# Antibody Fv design against a YtkA-like domain

The site on this YtkA-like domain-containing protein from Actinomycetota poses a problem of mixed chemistry. It consists largely of β-strands, with acidic, basic and hydrophobic side chains close together, so a binder has to cover nonpolar surface without stranding polar groups. Every statement about binding here rests on prediction, with structures and outcomes computed rather than measured.

Target sequence: MDATLLLSDFAEAVNGKLYVMGGGWNVLFAGGQPVNTSLAILVVVPWDQTNQKHALTIELLTDDGEPVDVGGQQVAVSGDFEVGRPPGVKPGTSMNTPFVWNFNGLVLEPGGYEWKLAIDGEPVTSRAFQVLAAPGAANA

Starting Fv: VH: EVQLVESGGGLVQPGGSLRLSCAASGFTISDYEMHWVRQAPGKGLEWVAYISSSGGSTDYADSVKGRFTISADTSKNTAYLQMNSLRAEDTAVYYCSRKPPFQIIGEPEDYWGQGTLVTVSS VL: DIQMTQSPSSLSASVGDRVTITCRASQALGILFAWYQQKPGKAPKLLIYAVRILQSGVPSRFSGSGSGTDFTLTISSLQPEDFATYYCQSDLRYLTFGQGTKVEIK

A model of the two together, with the target as the first chain:
């Protein structure tokens, strides 16, 4: 099963479509400051895996592969999804489903990070990014 | 306050039928998956069935497929387990539980009913 | 279908002992893994979710670890109230429980 994961400033999934604003960044200049981020995800479900329940997880990891905790809680999402077979679709056609998650008020120290997406316990894709120090108010 | 209350258990003969109810309060069942889990006397936990939050998907443990049917009635905020062709090995305490379809990891939900006993005996 | 195998099926230990229970899954679970405690006559109670995160109100002597297919519950210093049966649980597509580990206090 394949998926695309995109970091963005804002995203929505509406009527089976993704709407993405400010997508494609991989550097944040906000170390130590609260940030809002959106994950825009498109999962491609093979025909033989339609009409069945799948598990999806998303974890925020450091570049060392360690879970990121905020306030003693891991930054992660878990859930289940299922895609049907609309009438008239040719057998063997992969079916797409979009997802969006918003993470508001994250405070991340400067460093390397990675969003890791797994389906049914198997890693599918990931998206690395860096957090740099917030711009200073005064330059020497 | 979230509550789940199972009812409808009792003594039934092999080959008989029984319908269990899981009455929910403090939430709307169509927002959650609903699960039945059973525990035979002195034995471990066995997942039995689930129904999706939309009510469109169901699945069953192999031991009960073709004999049990899970359903939900949103107007009564109640999930049901219709049990047919009951066997002695179906004797157990039956629990219902809810699960949100998606969550950002934080404090997870752990809501179970008190259980209802089903005894299948001649 | 996923199979969950716990070890040991039962154990006896003294108050203050370190207790370790293991669980092996037939396929990788990622973070879709939890531990439950059940005392006689009670419904199961969630202890640990997402492999390592303690449920609210669970004492810090409990910890979870593992990855892939192999998971561990540790009680660092066993207390009399920890007498119970412990179940591992997978949340891949549907709930799958291990067969349980009964912990008895000597």

HC and LC denote the binder's heavy and light chains, each numbered sequentially rather than by an antibody scheme. In the starting model, CDR-H3 pairs its backbone with the target strand running from Ala76 to Asp80, while CDR-L1 lies over target Thr57 and Glu59. Each design is compared with its parent, the best design so far.

## 1. LC glycine 30 to arginine

Mutating LC glycine 30 to arginine in CDR-L1 is predicted to stabilize the complex. Glycine only grazes target Gly121, whereas arginine lies against target Thr57, Ala118 and Gly121 and forms a salt bridge with Glu59. The added packing and charge pairing probably outweigh repulsion from nearby target Lys116. This design becomes the parent.

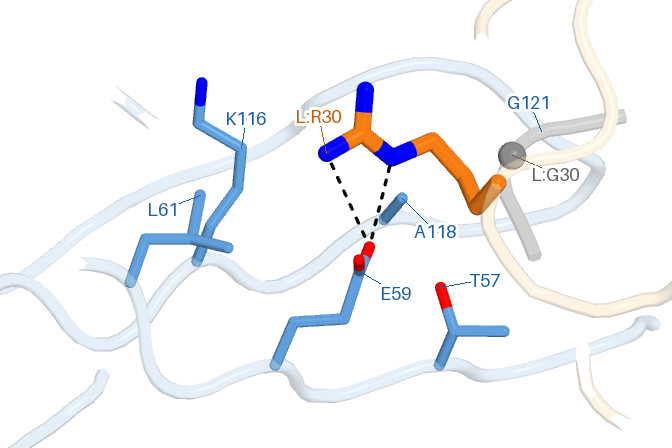
LC glycine 30 to arginine, with the old residue in gray, the new in orange, and target residues including Thr57, Glu59 and Lys116 in blue. The close-ups each come from a single predicted structure, whose polar contacts are dashed; a bond that most other predictions lack is treated as absent in the text.

## 2. LC arginine 30 to lysine

Changing LC arginine 30 to lysine is computed to be unfavorable. Lysine stays against target Ala118 and Gly121 but loses Thr57 and the Glu59 salt bridge, and the bridge between LC Arg52 and target Asp69 also disappears. Positive charge alone seems insufficient, perhaps because arginine's broad guanidinium group reaches the carboxylate more readily. Arginine stays.

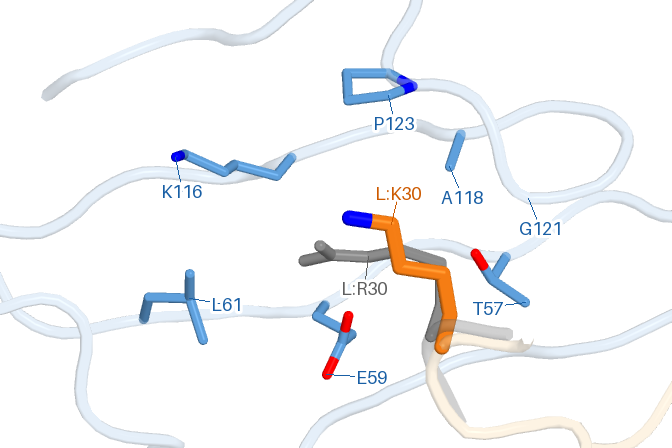
LC arginine 30 to lysine, beside target Thr57, Glu59, Ala118 and Gly121.

## 3. LC alanine 28 to proline

LC alanine 28 to proline, also in CDR-L1, is expected to leave affinity about the same. Both residues skim target Gly121, and proline also brushes Glu122. A new hydrogen bond from LC Arg52 to target Gln74 brings no evident benefit, and the parent is kept.

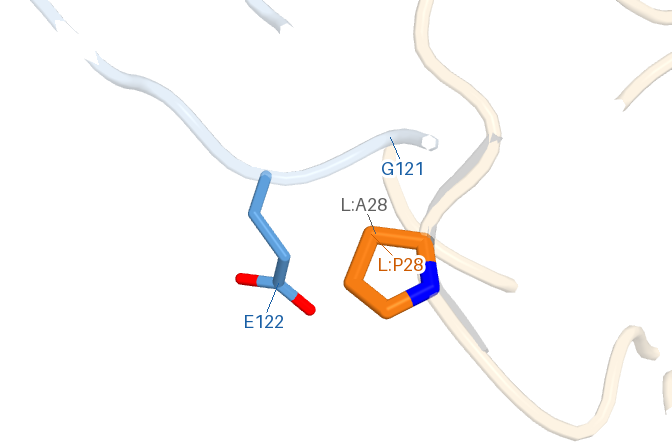
LC alanine 28 to proline, near target Gly121 and Glu122.

## 4. HC phenylalanine 102 to asparagine

In CDR-H3, HC phenylalanine 102 to asparagine is predicted to destabilize the complex severely. The ring covers target Leu56, Phe81, Phe99 and Trp101, along with Gly79 and Asp80. Asparagine keeps only faint contact with target Gly79 through Phe81, and its short polar side chain is probably a poor match for this hydrophobic patch. The mutation is dropped.

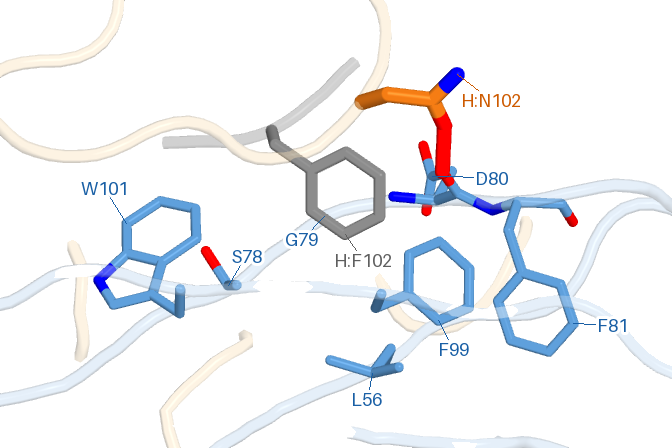
HC phenylalanine 102 to asparagine, with target Leu56, Phe81, Phe99 and Trp101.

## 5. LC arginine 52 to lysine

Mutating LC arginine 52 to lysine in CDR-L2 is expected to reduce affinity sharply. Arginine rests on target Pro67 and forms a salt bridge with Asp69, while lysine scarcely reaches Pro67 and loses the bridge. Elsewhere, HC Glu33 and Ile104 lose packing against target Lys53 and Trp101, respectively. As at LC position 30, reach and shape appear to matter alongside charge, and arginine is retained.

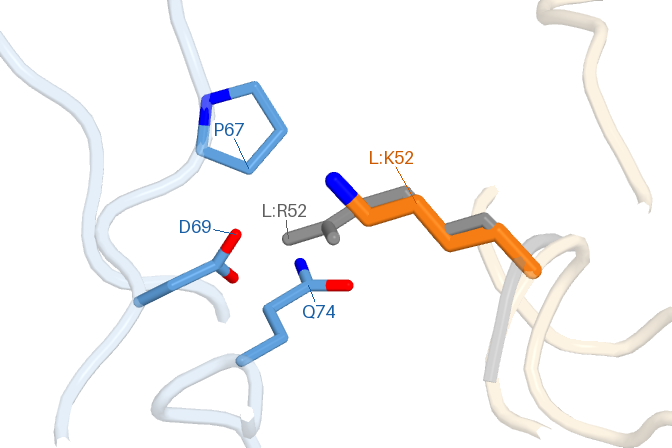
LC arginine 52 to lysine, beside target Pro67, Asp69 and Gln74.

## 6. LC alanine 28 to glycine

LC alanine 28 to glycine is computed to be favorable. The contacts do not explain why: either residue only grazes target Gly121, and HC Phe102 and Ile104 lose packing against target Leu56 and Trp101, respectively. Glycine may let CDR-L1 adopt a more comfortable backbone conformation. The mutation joins LC Arg30 in the new parent.

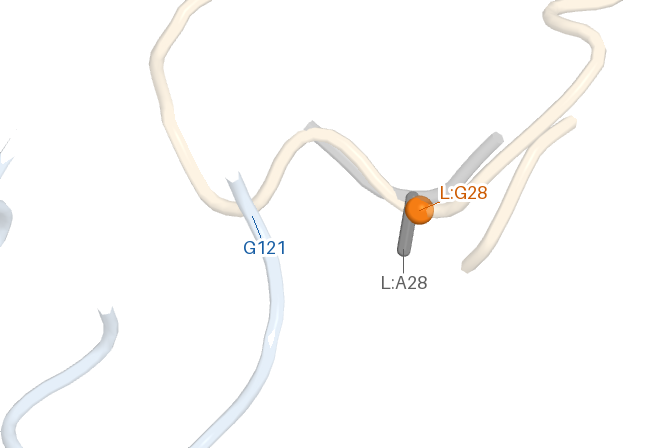
LC alanine 28 to glycine, near target Gly121.

## 7. HC phenylalanine 102 to glycine

Changing HC phenylalanine 102 to glycine is expected to reduce affinity. Packing against target Gly79, Asp80, Phe99 and Trp101 gives way to marginal contact with Ser78 and Gly79. As with asparagine, the likely cost is an uncovered hydrophobic patch. The parent stands.

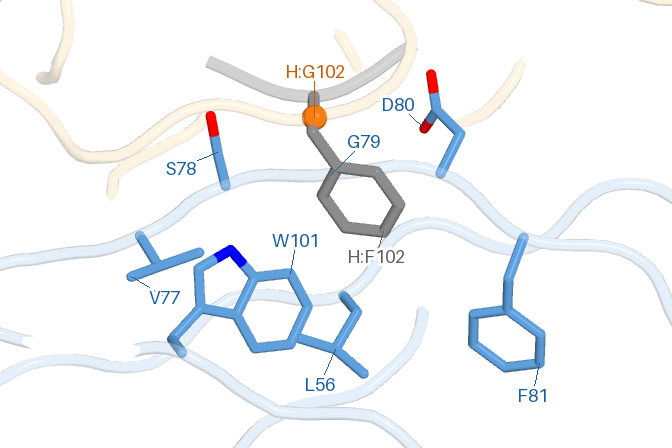
HC phenylalanine 102 to glycine, with target Ser78, Gly79, Asp80 and Trp101.

## 8. HC serine 57 to arginine

In CDR-H2, HC serine 57 to arginine is computed to be roughly neutral. Serine already donates a hydrogen bond to target Glu82, which arginine replaces with packing and a salt bridge. The cost of desolvating and ordering a long side chain may cancel the gain. Serine stays.

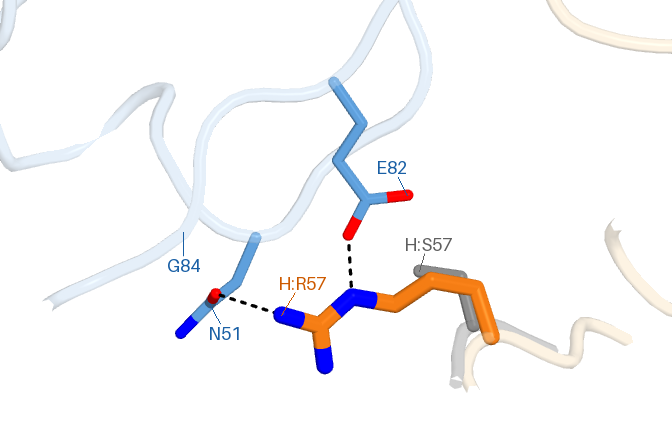
HC serine 57 to arginine, near target Asn51, Glu82 and Gly84.

## 9. LC arginine 30 to glycine

Reverting LC arginine 30 to glycine is predicted to destabilize the complex greatly. The salt bridge to target Glu59 and the packing against Ala118 vanish, leaving only a light touch on Gly121. This agrees with design 1 and suggests that the arginine still matters with glycine at LC position 28. The reversion is discarded.

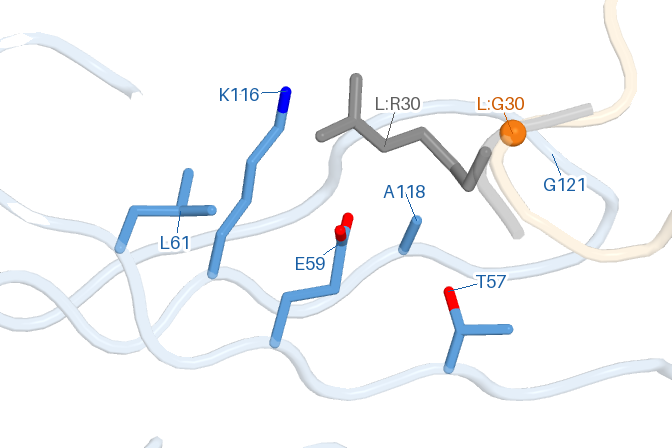
LC arginine 30 to glycine, beside target Glu59, Ala118 and Gly121.

## 10. LC arginine 30 to lysine

On the parent carrying LC Gly28, LC arginine 30 to lysine is computed to be strongly unfavorable. Lysine settles against target Thr57, Ala118 and Pro123 but again makes no salt bridge with Glu59. Both lysine designs retain some packing, which points to the missing bridge as the likelier cause. The parent keeps arginine.

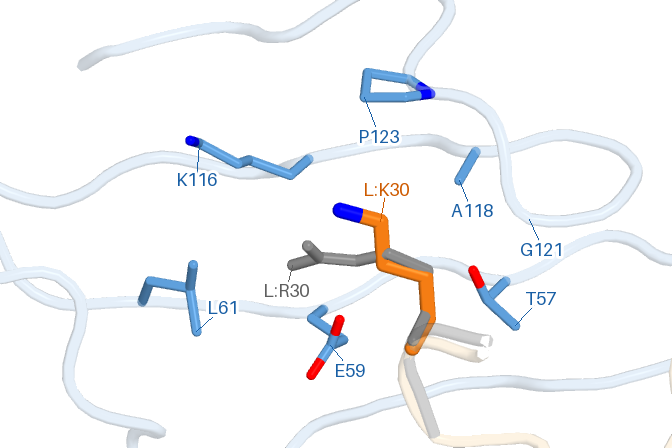
LC arginine 30 to lysine, with target Thr57, Glu59, Ala118 and Pro123.

## 11. HC isoleucine 104 to proline

Little change in affinity is expected from HC isoleucine 104 to proline in CDR-H3. Each residue makes only glancing contact with target Ala76, so this parent seems to have little side-chain interaction to lose here. The mutation is not carried forward.

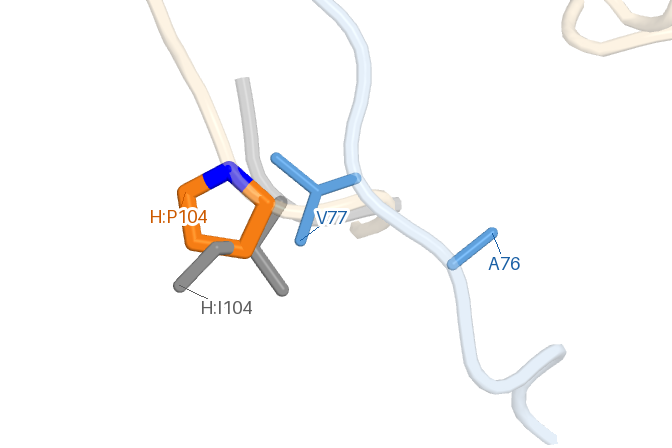
HC isoleucine 104 to proline, near target Ala76 and Val77.

## 12. LC glycine 28 to tyrosine

LC glycine 28 to tyrosine is predicted to destabilize the complex. Despite its size, tyrosine only skims target Gly121, as glycine does, and neighboring LC Gln27 loses its hydrogen bond to the backbone of target Asp120. This fits a position that acts through loop conformation more than direct contact. Glycine remains.

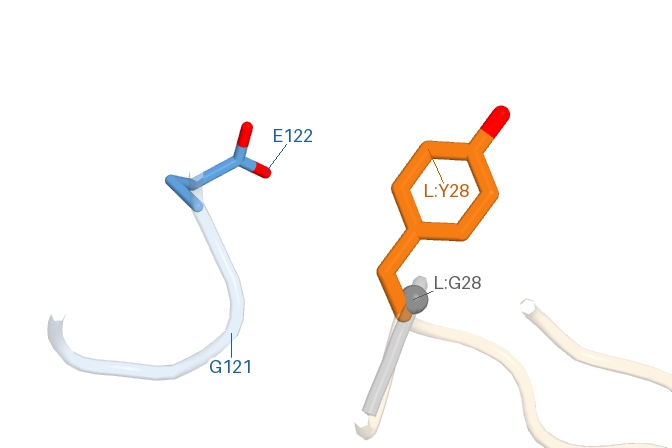
LC glycine 28 to tyrosine, beside target Gly121.

## 13. LC isoleucine 53 to asparagine

Mutating LC isoleucine 53 to asparagine in CDR-L2 is expected to enhance affinity. In the parent, isoleucine hardly meets target Gln74, whereas asparagine forms a hydrogen bond with it. An amide plausibly suits this polar loop residue better than a hydrocarbon does. This design becomes the parent.

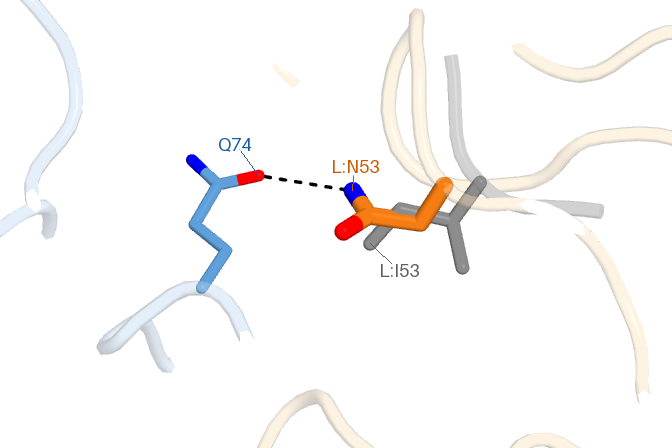
LC isoleucine 53 to asparagine, beside target Gln74.

## 14. HC isoleucine 105 to valine

HC isoleucine 105 to valine in CDR-H3 is predicted to leave stability essentially unchanged. Valine gives up contact with target Gln74 but preserves the packing and backbone hydrogen bond with Ala76, which may be what matters most here. Isoleucine is kept.

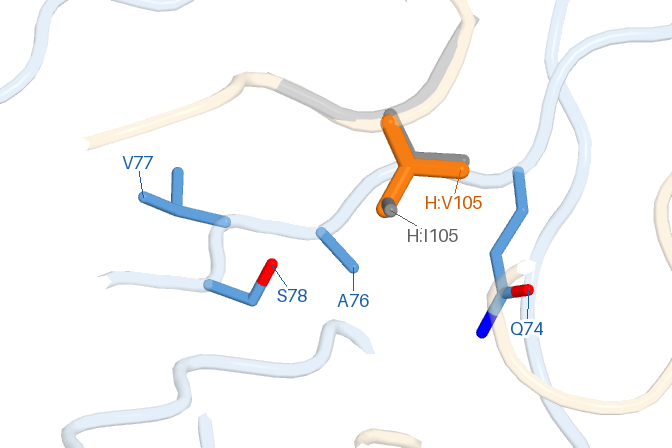
HC isoleucine 105 to valine, with target Gln74, Ala76, Val77 and Ser78.

## 15. HC phenylalanine 102 to leucine

Changing HC phenylalanine 102 to leucine is computed to be favorable. Leucine keeps the contacts with target Gly79, Asp80, Phe99 and Trp101 and adds Leu56 and Ser78. HC Ile104 now reaches target Phe103, and HC Ile105 meets target Val77 and Ser78, although HC Pro101 loses its backbone hydrogen bond to target Asp80. The smaller, branched side chain may seat the loop more closely while still covering the patch that asparagine and glycine leave open. The mutation is kept.

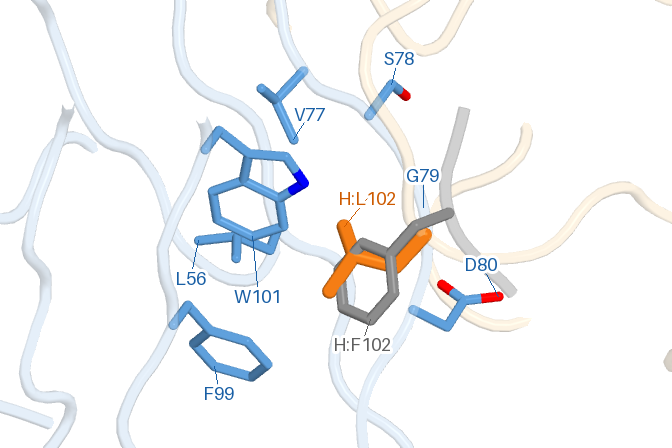
HC phenylalanine 102 to leucine, with target Leu56, Ser78, Phe99 and Trp101.

## The resulting design

The best design combines LC glycine 30 to arginine, LC alanine 28 to glycine, LC isoleucine 53 to asparagine and HC phenylalanine 102 to leucine. Together they are expected to enhance affinity greatly over the start, and the interface is predicted with confidence.

Final Fv: VH: EVQLVESGGGLVQPGGSLRLSCAASGFTISDYEMHWVRQAPGKGLEWVAYISSSGGSTDYADSVKGRFTISADTSKNTAYLQMNSLRAEDTAVYYCSRKPPLQIIGEPEDYWGQGTLVTVSS VL: DIQMTQSPSSLSASVGDRVTITCRASQGLRILFAWYQQKPGKAPKLLIYAVRNLQSGVPSRFSGSGSGTDFTLTISSLQPEDFATYYCQSDLRYLTFGQGTKVEIK

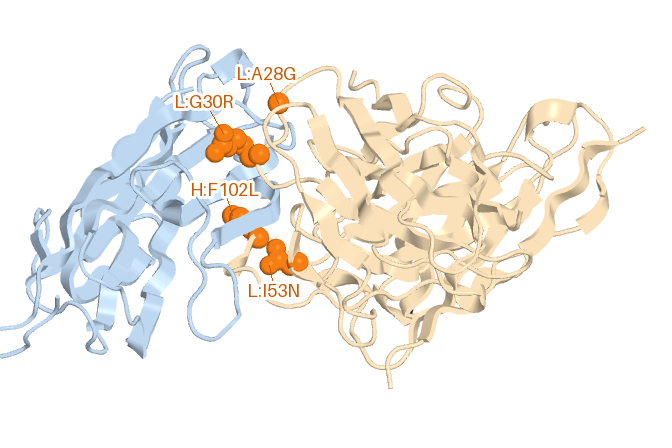
The final complex, with the target in pale blue, the binder in pale orange and the side chains that differ from the start as orange spheres.

## What this target wants from a binder

The predictions favor a CDR-H3 that pairs its backbone with target Ala76 and Ser78 and places a hydrophobic side chain from HC position 102 against target Leu56, Phe99 and Trp101. Leucine does best among those tried. They also favor arginines at LC positions 30 and 52, paired with target Glu59 and Asp69, a hydrogen-bonding asparagine at LC position 53 for target Gln74, and glycine at LC position 28.

HC positions 57, 104 and 105 tolerate the substitutions tried, without computed gain. The predictions argue against lysine in place of either LC arginine, glycine at LC position 30, tyrosine at LC position 28, and asparagine or glycine at HC position 102.